# Side-chain swaps in a minibinder against a Psychrobacter LprI-like protein

Target, a lysozyme inhibitor LprI-like N-terminal domain-containing protein from Psychrobacter: MVFQTLFNRAFSAHSALAATPLMLVTLLASTHAMASEEYCNGKYDQASMNQCAQADYKDEDAKLNSAYKTLRSLLNTEEKDQLKQVQLAWISYRDKVCDFENRNEKGGSIYPLLTSSCLKKHTEVRRKQIEGEINWIQETQH

Starting design, a 77-residue minibinder: MEFILPDPLKDQMAKRASKELPKDATDEEIRKKVEEANKPQFDEFVEANGVDPNDPEALRSSKKNVDAIFERVKKAL

Backbone model:
């Protein structure tokens, strides 16, 4: 990994500056992929399983956020405000139900896995609901 | 003492094991993978609870965990 200032000075002498930003993005993407595979492949101890479950939830959360942004782009100002209030209520519900359902495992080594799995499951269902709304709008409202 | 893996953990273990096996894996290959996956969980259970690793109830329940994960892997393949 080379700091941006060092690469700017060196690459200004040799080549187009555009190559430096692309090179940094490529390296970051490669490092992320290797880290994910490191503790999600072949390790079945509880700590490794917990970290993998958290990564799975984060991936689903990112998909939900993307679907949410798409749905917002199809809505007028009043509808955006309504959707925002729905989403805030849903986030509160998801967090509270996952806290309640896993309450008996709090403090145990499995608790992070149970919580992440619960959050992922609810988040996946919500993403599919939002995707269904997007499809409905695109088919019935031009 | 019973060694019981919660369903979310069994599901994740099965999902991971199925990714590590060929789609045409035999029952023997699946069971071997699942037993390997179960071992660290059993060892952590034994250590955390001070259980005799040869306790008949722990061994019986461990086999039930393996059988349940095995069936999940077969469905996923």
């Amino acid at each position: 990994m080379v700091f941006q200032t060092l690469f700017n000075r060196a690459f200004s002498a040799h080549s187009a500056l555009a190559a430096t930003p692309l090179m940094l993005v490529t390296l970051l993407a490669s490092t992320h992929a290797m880290a994910s595979e490191e503790y999600c492949n072949g390790k079945y101890d509880q700590a490794s399983m917990n970290q993998c479950a958290q990564a799975d939830y984060k991936d689903e959360d990112a998909k939900l956020n993307s679907a949410y942004k798409t749905l917002r782009s199809l809505l007028n100002t009043e509808e955006k405000d309504q959707l925002k209030q729905v989403q805030l209520a849903w986030i509160s519900y998801r967090d509270k139900v996952c806290d309640f359902e896993n309450r008996n495992e709090k403090g145990g080594s499995i608790y992070p896995l149970l919580t992440s799995s619960c959050l992922k499951k609810h988040t996946e269902v919500r993403r599919k609901q939002i995707e269904g709304e997007i499809n409905w709008i695109q088919e019935t409202q031009h | 003492m019973e060694f019981i893996l919660p369903d979310p953990l069994k599901d994740q273990m099965a999902k991971r094991a199925s990714k590590e096996l060929p789609k045409d894996a035999t029952d023997e290959e699946i069971r071997k993978k699942v037993e390997e996956a179960n071992k660290p969980q059993f060892d952590e259970f034994v250590e955390a609870n001070g259980v005799d690793p040869n306790d008949p109830e722990a061994l019986r329940s461990s086999k039930k965990n393996v059988d349940a994960i095995f069936e999940r892997v077969k469905k996923a393949l």

The target site comprised a loop (C40, G42, Y44, D45) and helical residues Q46, M49, C52, A53, D56, I110, L113, L114, S117 and K120. The binder faced it with two helices and the loop preceding the first.

Every structure and effect on binding described here was computed, and none was measured. Each round modified the incumbent, the best design so far, and was judged against it.

## Round 1: Q12M/A37E

In the binder's first helix, Q12 lay against target M49 and A53; in the second, A37 rested on target Y44. The pair of swaps underperformed in silico and yielded no reliable bound model. Glutamate may have suited the aromatic contact poorly, but its effect could not be separated from methionine's.

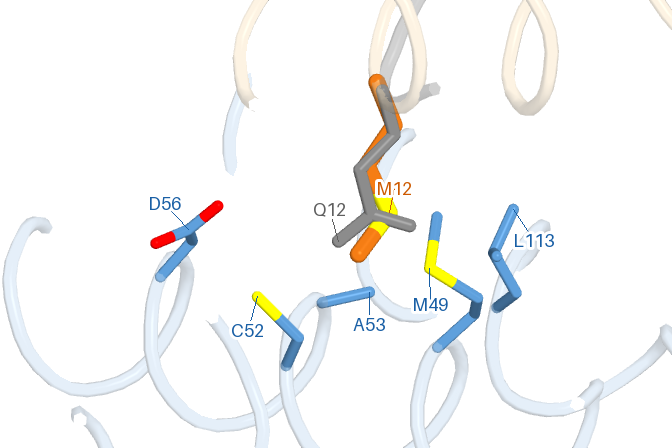
Q12M near target M49, A53 and L113, with the old side chain gray, the new one orange and target residues blue. These views use one predicted model apiece and draw its polar contacts as dashes; the text follows the consensus of the predictions, so the two can differ.

## Round 2: Q12K/T26S

Binder Q12 was exchanged again, along with T26, a loop residue without a consistent target contact. The calculation strongly disfavored this variant and could not place it with confidence. A charge beside target M49 and A53 was the likelier culprit, although neither swap was tested alone.

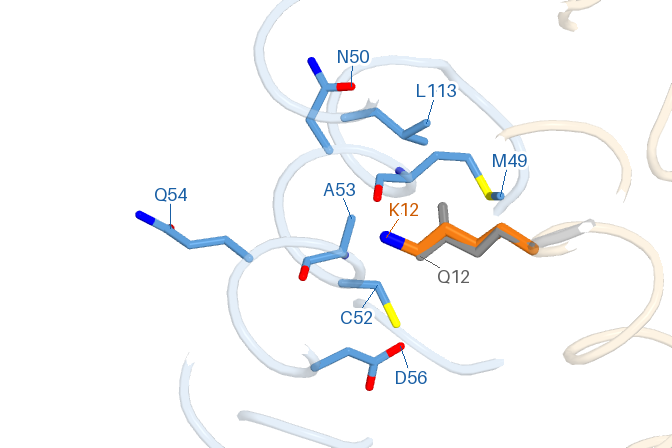
Q12K, overlaid on the earlier design's pose, near target M49, A53 and D56.

## Round 3: P8A/P40V

Two binder prolines were replaced: P8 in the first helix, touching target L114, and P40 in the second, touching target Y44 and D45. The combination was expected to enhance affinity and became the incumbent.

A8 only grazed target L113, L114 and S117, V40 retained the proline's partners, and binder E20 gained packing against target Y44. Proline lacks the amide hydrogen used in helical hydrogen bonding, so steadier helices were a plausible explanation. Neither swap could be credited individually.

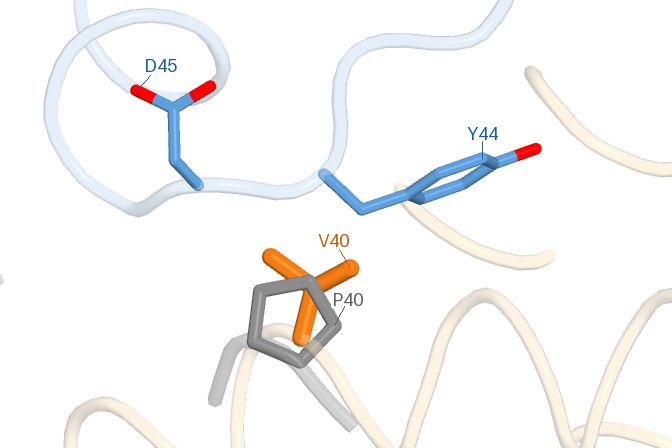
P40V beside target Y44 and D45.

## Round 4: E20D

E20, in the binder's first helix, lay against target N41 and Y44 and hydrogen-bonded to Y44 and the G42 backbone. Shortening it to aspartate was predicted to be neutral, so the incumbent stayed. D20 merely brushed G42, and binder M13 lost its contact with Y44. The glutamate's hydrogen bonds apparently contributed little net benefit.

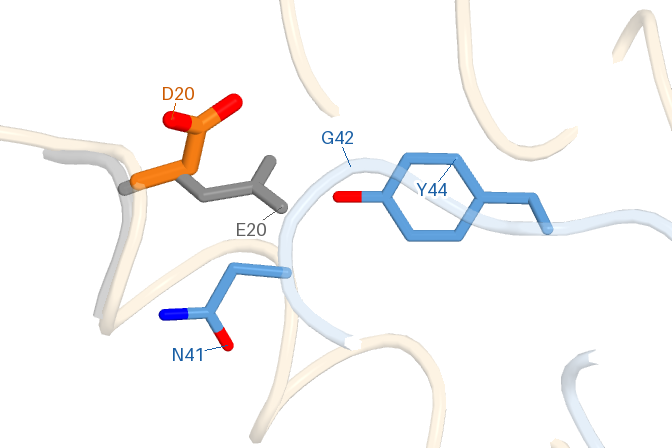
E20D near target N41, G42 and Y44.

## Round 5: A8L

Binder A8 sat at the fringe of target L113, L114 and S117. Leucine in its place was predicted to be deleterious and was dropped. L8 did pack against L114, normally a good hydrophobic match, so the contacts did not explain the loss.

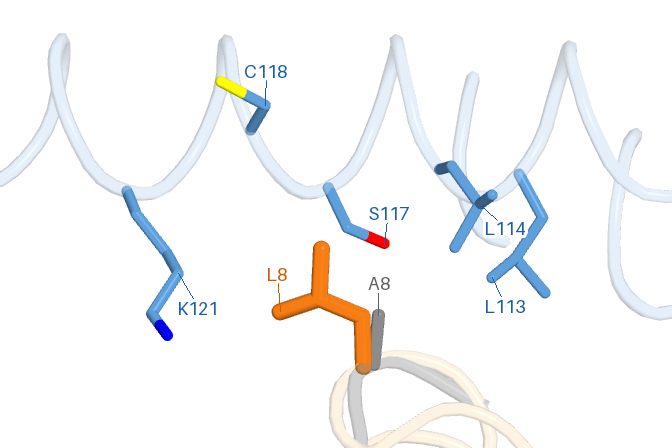
A8L near target L113, L114 and S117.

## Round 6: A17I

A17, in the binder's first helix, hydrogen-bonded to target Y44 through its backbone. Isoleucine performed about equally in silico and was not adopted. I17 preserved the bond and added packing on Y44, while binder M13 picked up target M49. There seemed to be room for a larger side chain, but little to gain.

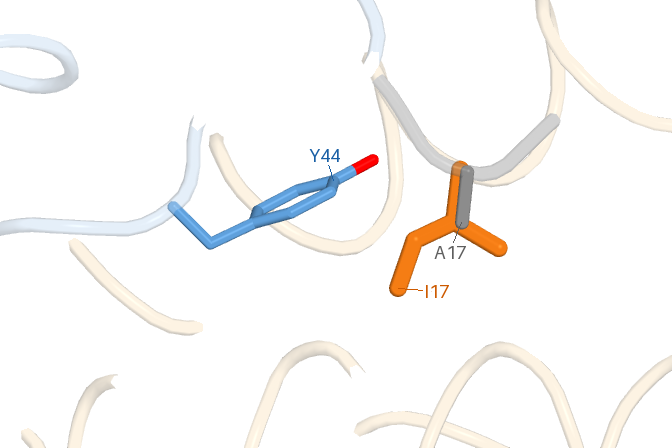
A17I beside target Y44.

## Round 7: E44L

E44, in the binder's second helix, hydrogen-bonded to the backbone of target Q46 and lay against D45, despite their shared negative charge. The swap was expected to reduce affinity sharply, and no dependable pose emerged. Leucine removed the possible repulsion, but its side chain cannot hydrogen-bond, which suggested that the link to Q46 mattered more.

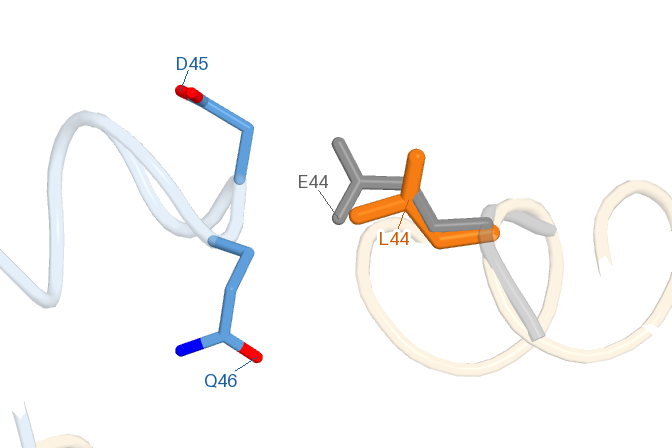
E44L near target D45 and Q46.

## Round 8: L5M

L5, in the loop before the binder's first helix, had no persistent contact with the target. Methionine was favored by the calculation and joined P8A/P40V in the incumbent.

M5 made no lasting contact either, but binder Q12 now packed against target L113, and binder M13 against target M49. The effect was presumably indirect, perhaps a small change in how the first helix was seated.

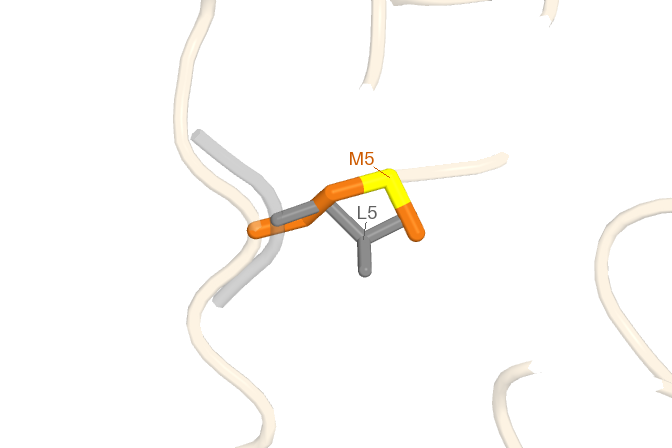
L5M, with no target residue close enough to be drawn.

## Round 9: K15N

K15, in the binder's first helix, formed a salt bridge with target D56 while sitting near the like-charged target K120. Asparagine left predicted affinity essentially unchanged and was not kept. N15 scarcely reached D56, but binder D11 gained a salt bridge with target K121. That pairing, along with relief from K120, may have offset the lost bridge.

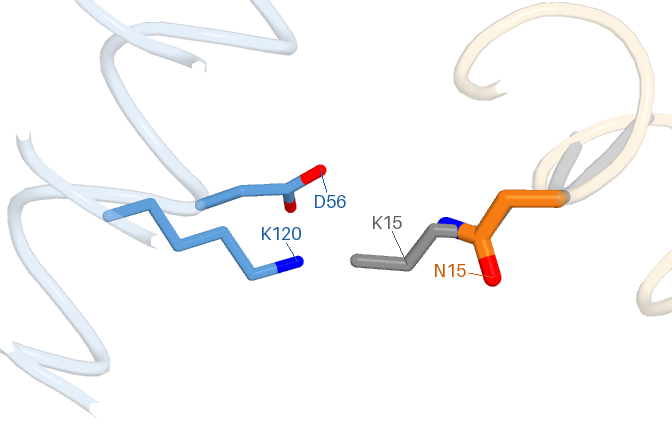
K15N near target D56 and K120.

## Round 10: E20F

Binder E20, still hydrogen-bonded to target G42 and Y44, was replaced with an aromatic residue. The variant underperformed the incumbent in silico.

F20 lay against target N41 and G42 without hydrogen bonds, and binder K19 reached N41. Meanwhile, binder Q12 lost target L113, and binder M13 lost Y44 and M49. Since aspartate had also given up the hydrogen bonds without penalty, the likelier cause was the bulky ring disturbing packing along the helix.

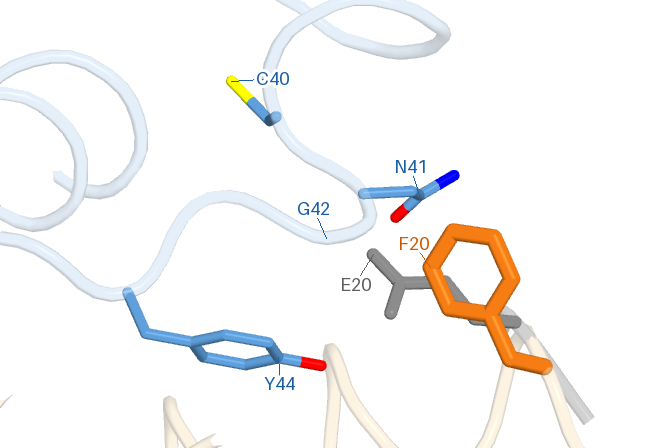
F20 from the E20F swap near target N41, G42 and Y44.

## Round 11: R16E/Q41H

R16, in the binder's first helix, lay across target C40, Y44 and C52 and formed a salt bridge with D56. Q41, in the second, hydrogen-bonded to the target Y44 backbone. Together the swaps were predicted to be strongly deleterious, leaving no trustworthy pose. Charge reversal near D56 was a reasonable suspect, though histidine may also have disrupted the backbone bond.

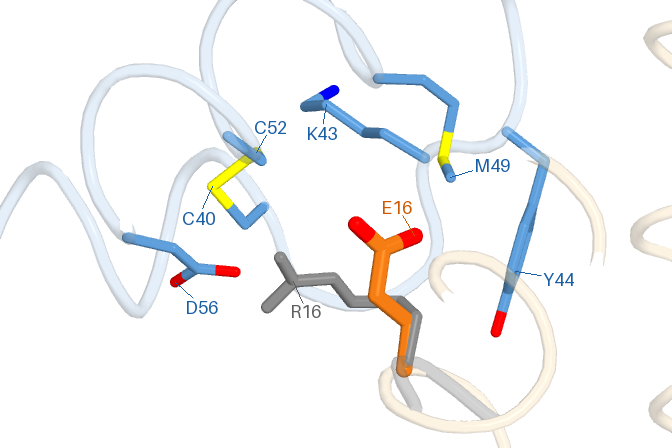
R16E, overlaid on the earlier design's pose, near target C40, Y44, C52 and D56.

## Round 12: V40M

Binder V40 rested on target Y44 and D45. The calculation disfavored methionine, and valine stayed. M40 packed against K43 and Y44 instead, giving up D45. The longer, more flexible side chain seemed to fit this part of the loop less well than a compact one.

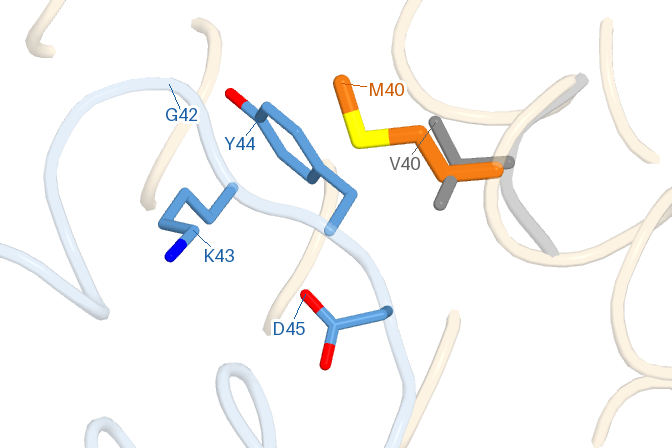
V40M near target K43, Y44 and D45.

## Round 13: R16A/E44L

These swaps removed binder R16, with its packing and salt bridge to target D56, and binder E44, with its hydrogen bond to target Q46. The double swap was expected to reduce affinity and was discarded.

A16 touched only target Y44, and L44 hardly met Q46. Binder M13 and E20 lost their packing on Y44, while K19 and E20 gained target C40 and G42, respectively, suggesting a shifted helix. For unclear reasons, the setback was smaller than with E44L alone, so it did not establish a cost for R16A itself.

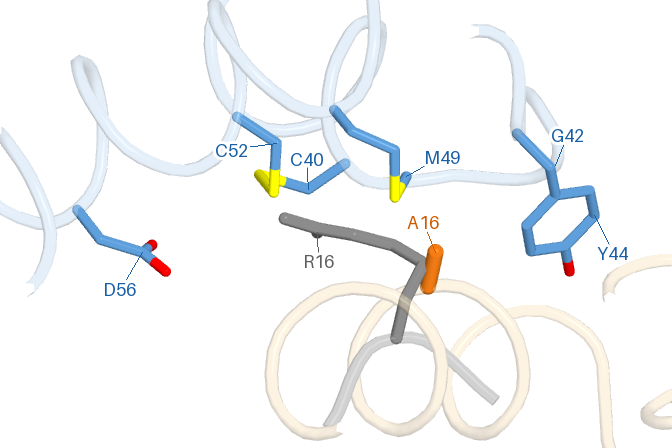
R16A near target C40, Y44, C52 and D56.

## Round 14: E20Q

Binder E20, hydrogen-bonded to target G42 and Y44, was exchanged for its uncharged amide counterpart. The swap was predicted to be neutral, and glutamate remained. Q20 kept the bond to Y44 and bonded to the N41 backbone instead of G42. Binder K19 gained target N41, while binder M13 lost target M49. The negative charge appeared dispensable.

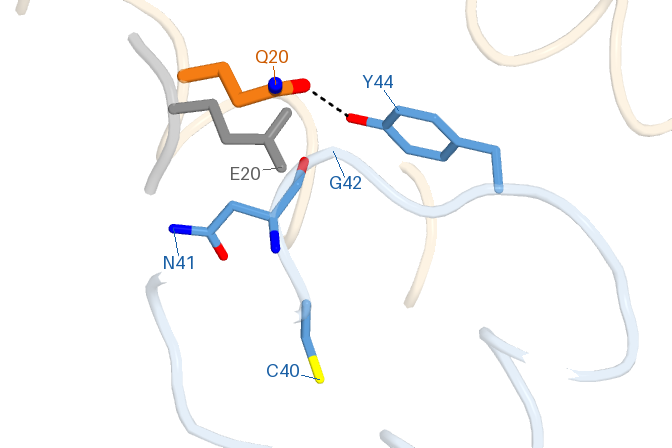
E20Q near target N41, G42 and Y44.

## Round 15: Q41R

Binder Q41, hydrogen-bonded to the target Y44 backbone, was now changed on its own. Arginine underperformed in silico and was set aside. R41 retained that bond and added both packing and a hydrogen bond with target Q46. These contacts did not account for the decline; immobilizing and desolvating a long, charged side chain may have cost more than they returned.

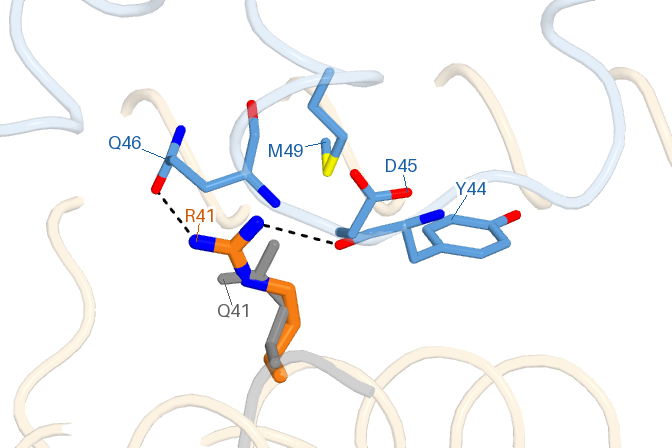
Q41R near target Y44, D45 and Q46.

## Round 16: Q12V

In the incumbent, binder Q12 lay against target L113. Valine was predicted to be beneficial and was carried forward.

V12 packed against target C52 and A53 as well as L113. Binder K15 added packing on target D56 and binder K33 reached target Y44, although E20 lost its packing there. A short hydrophobic side chain probably suited this nonpolar patch better than a polar amide. That reading also fit the earlier results with the longer methionine and lysine, though both had come with second swaps.

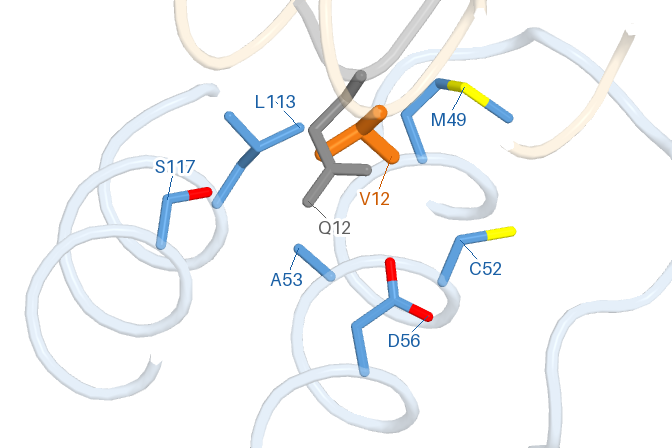
Q12V near target C52, A53 and L113.

## Round 17: K15I

Binder K15 both packed against and formed a salt bridge with target D56, still close to target K120. Isoleucine was disfavored by the calculation, leaving the incumbent in place.

I15 made only glancing contact with D56 and K120. Binder V12 lost target C52 and binder K33 lost target Y44, although binder R16 gained M49 and E20 regained Y44. Because asparagine had been tolerated in an earlier incumbent, the missing bridge alone was an unlikely explanation. A branched hydrophobe may have suited these charged surroundings poorly.

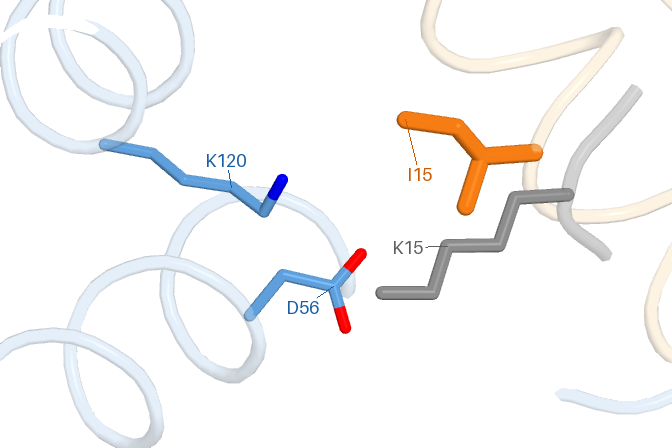
K15I near target D56 and K120.

## The final design

The best design overall carried L5M/P8A/Q12V/P40V. It far outperformed the starting design in silico, and its interface was modelled with confidence.

Final sequence: MEFIMPDALKDVMAKRASKELPKDATDEEIRKKVEEANKVQFDEFVEANGVDPNDPEALRSSKKNVDAIFERVKKAL

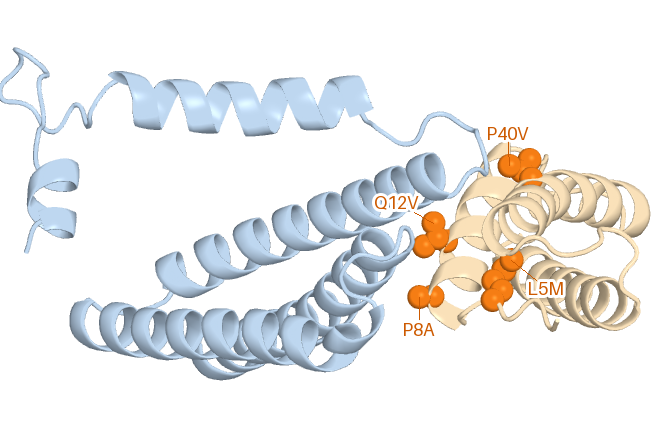
The final complex, with the target pale blue, the binder pale orange and the side chains that differ from the start shown as orange spheres.

## What this target wants from a binder

The predictions favored nonpolar coverage of the target's helical patch: binder P6 on I110 and L114, L9 on M49, I110 and L113, and a short hydrophobe, valine, at position 12 on C52, A53 and L113. Target Y44 formed the other hub, surrounded by binder M13, R16, K33, A37 and V40 and hydrogen-bonded by A17, E20 and Q41. P6, L9, M13 and K33 were never varied, so their roles rested on modelled contacts alone.

At the target loop, the calculation preferred compact valine at binder position 40, glutamine at 41 and hydrogen-bonding glutamate at 44, even beside target D45. Polar residues suited positions 15 and 20, without needing a charge. Away from direct packing, it favored methionine at 5 and, together with V40, alanine at 8.

The predictions argued against leucine at binder positions 8 and 44, isoleucine at 15, phenylalanine at 20, methionine at 40 and arginine at 41. Double swaps also cast doubt, less conclusively, on long side chains at 12 and acidic ones at 16 and 37. Added contacts alone did not reliably raise predicted affinity.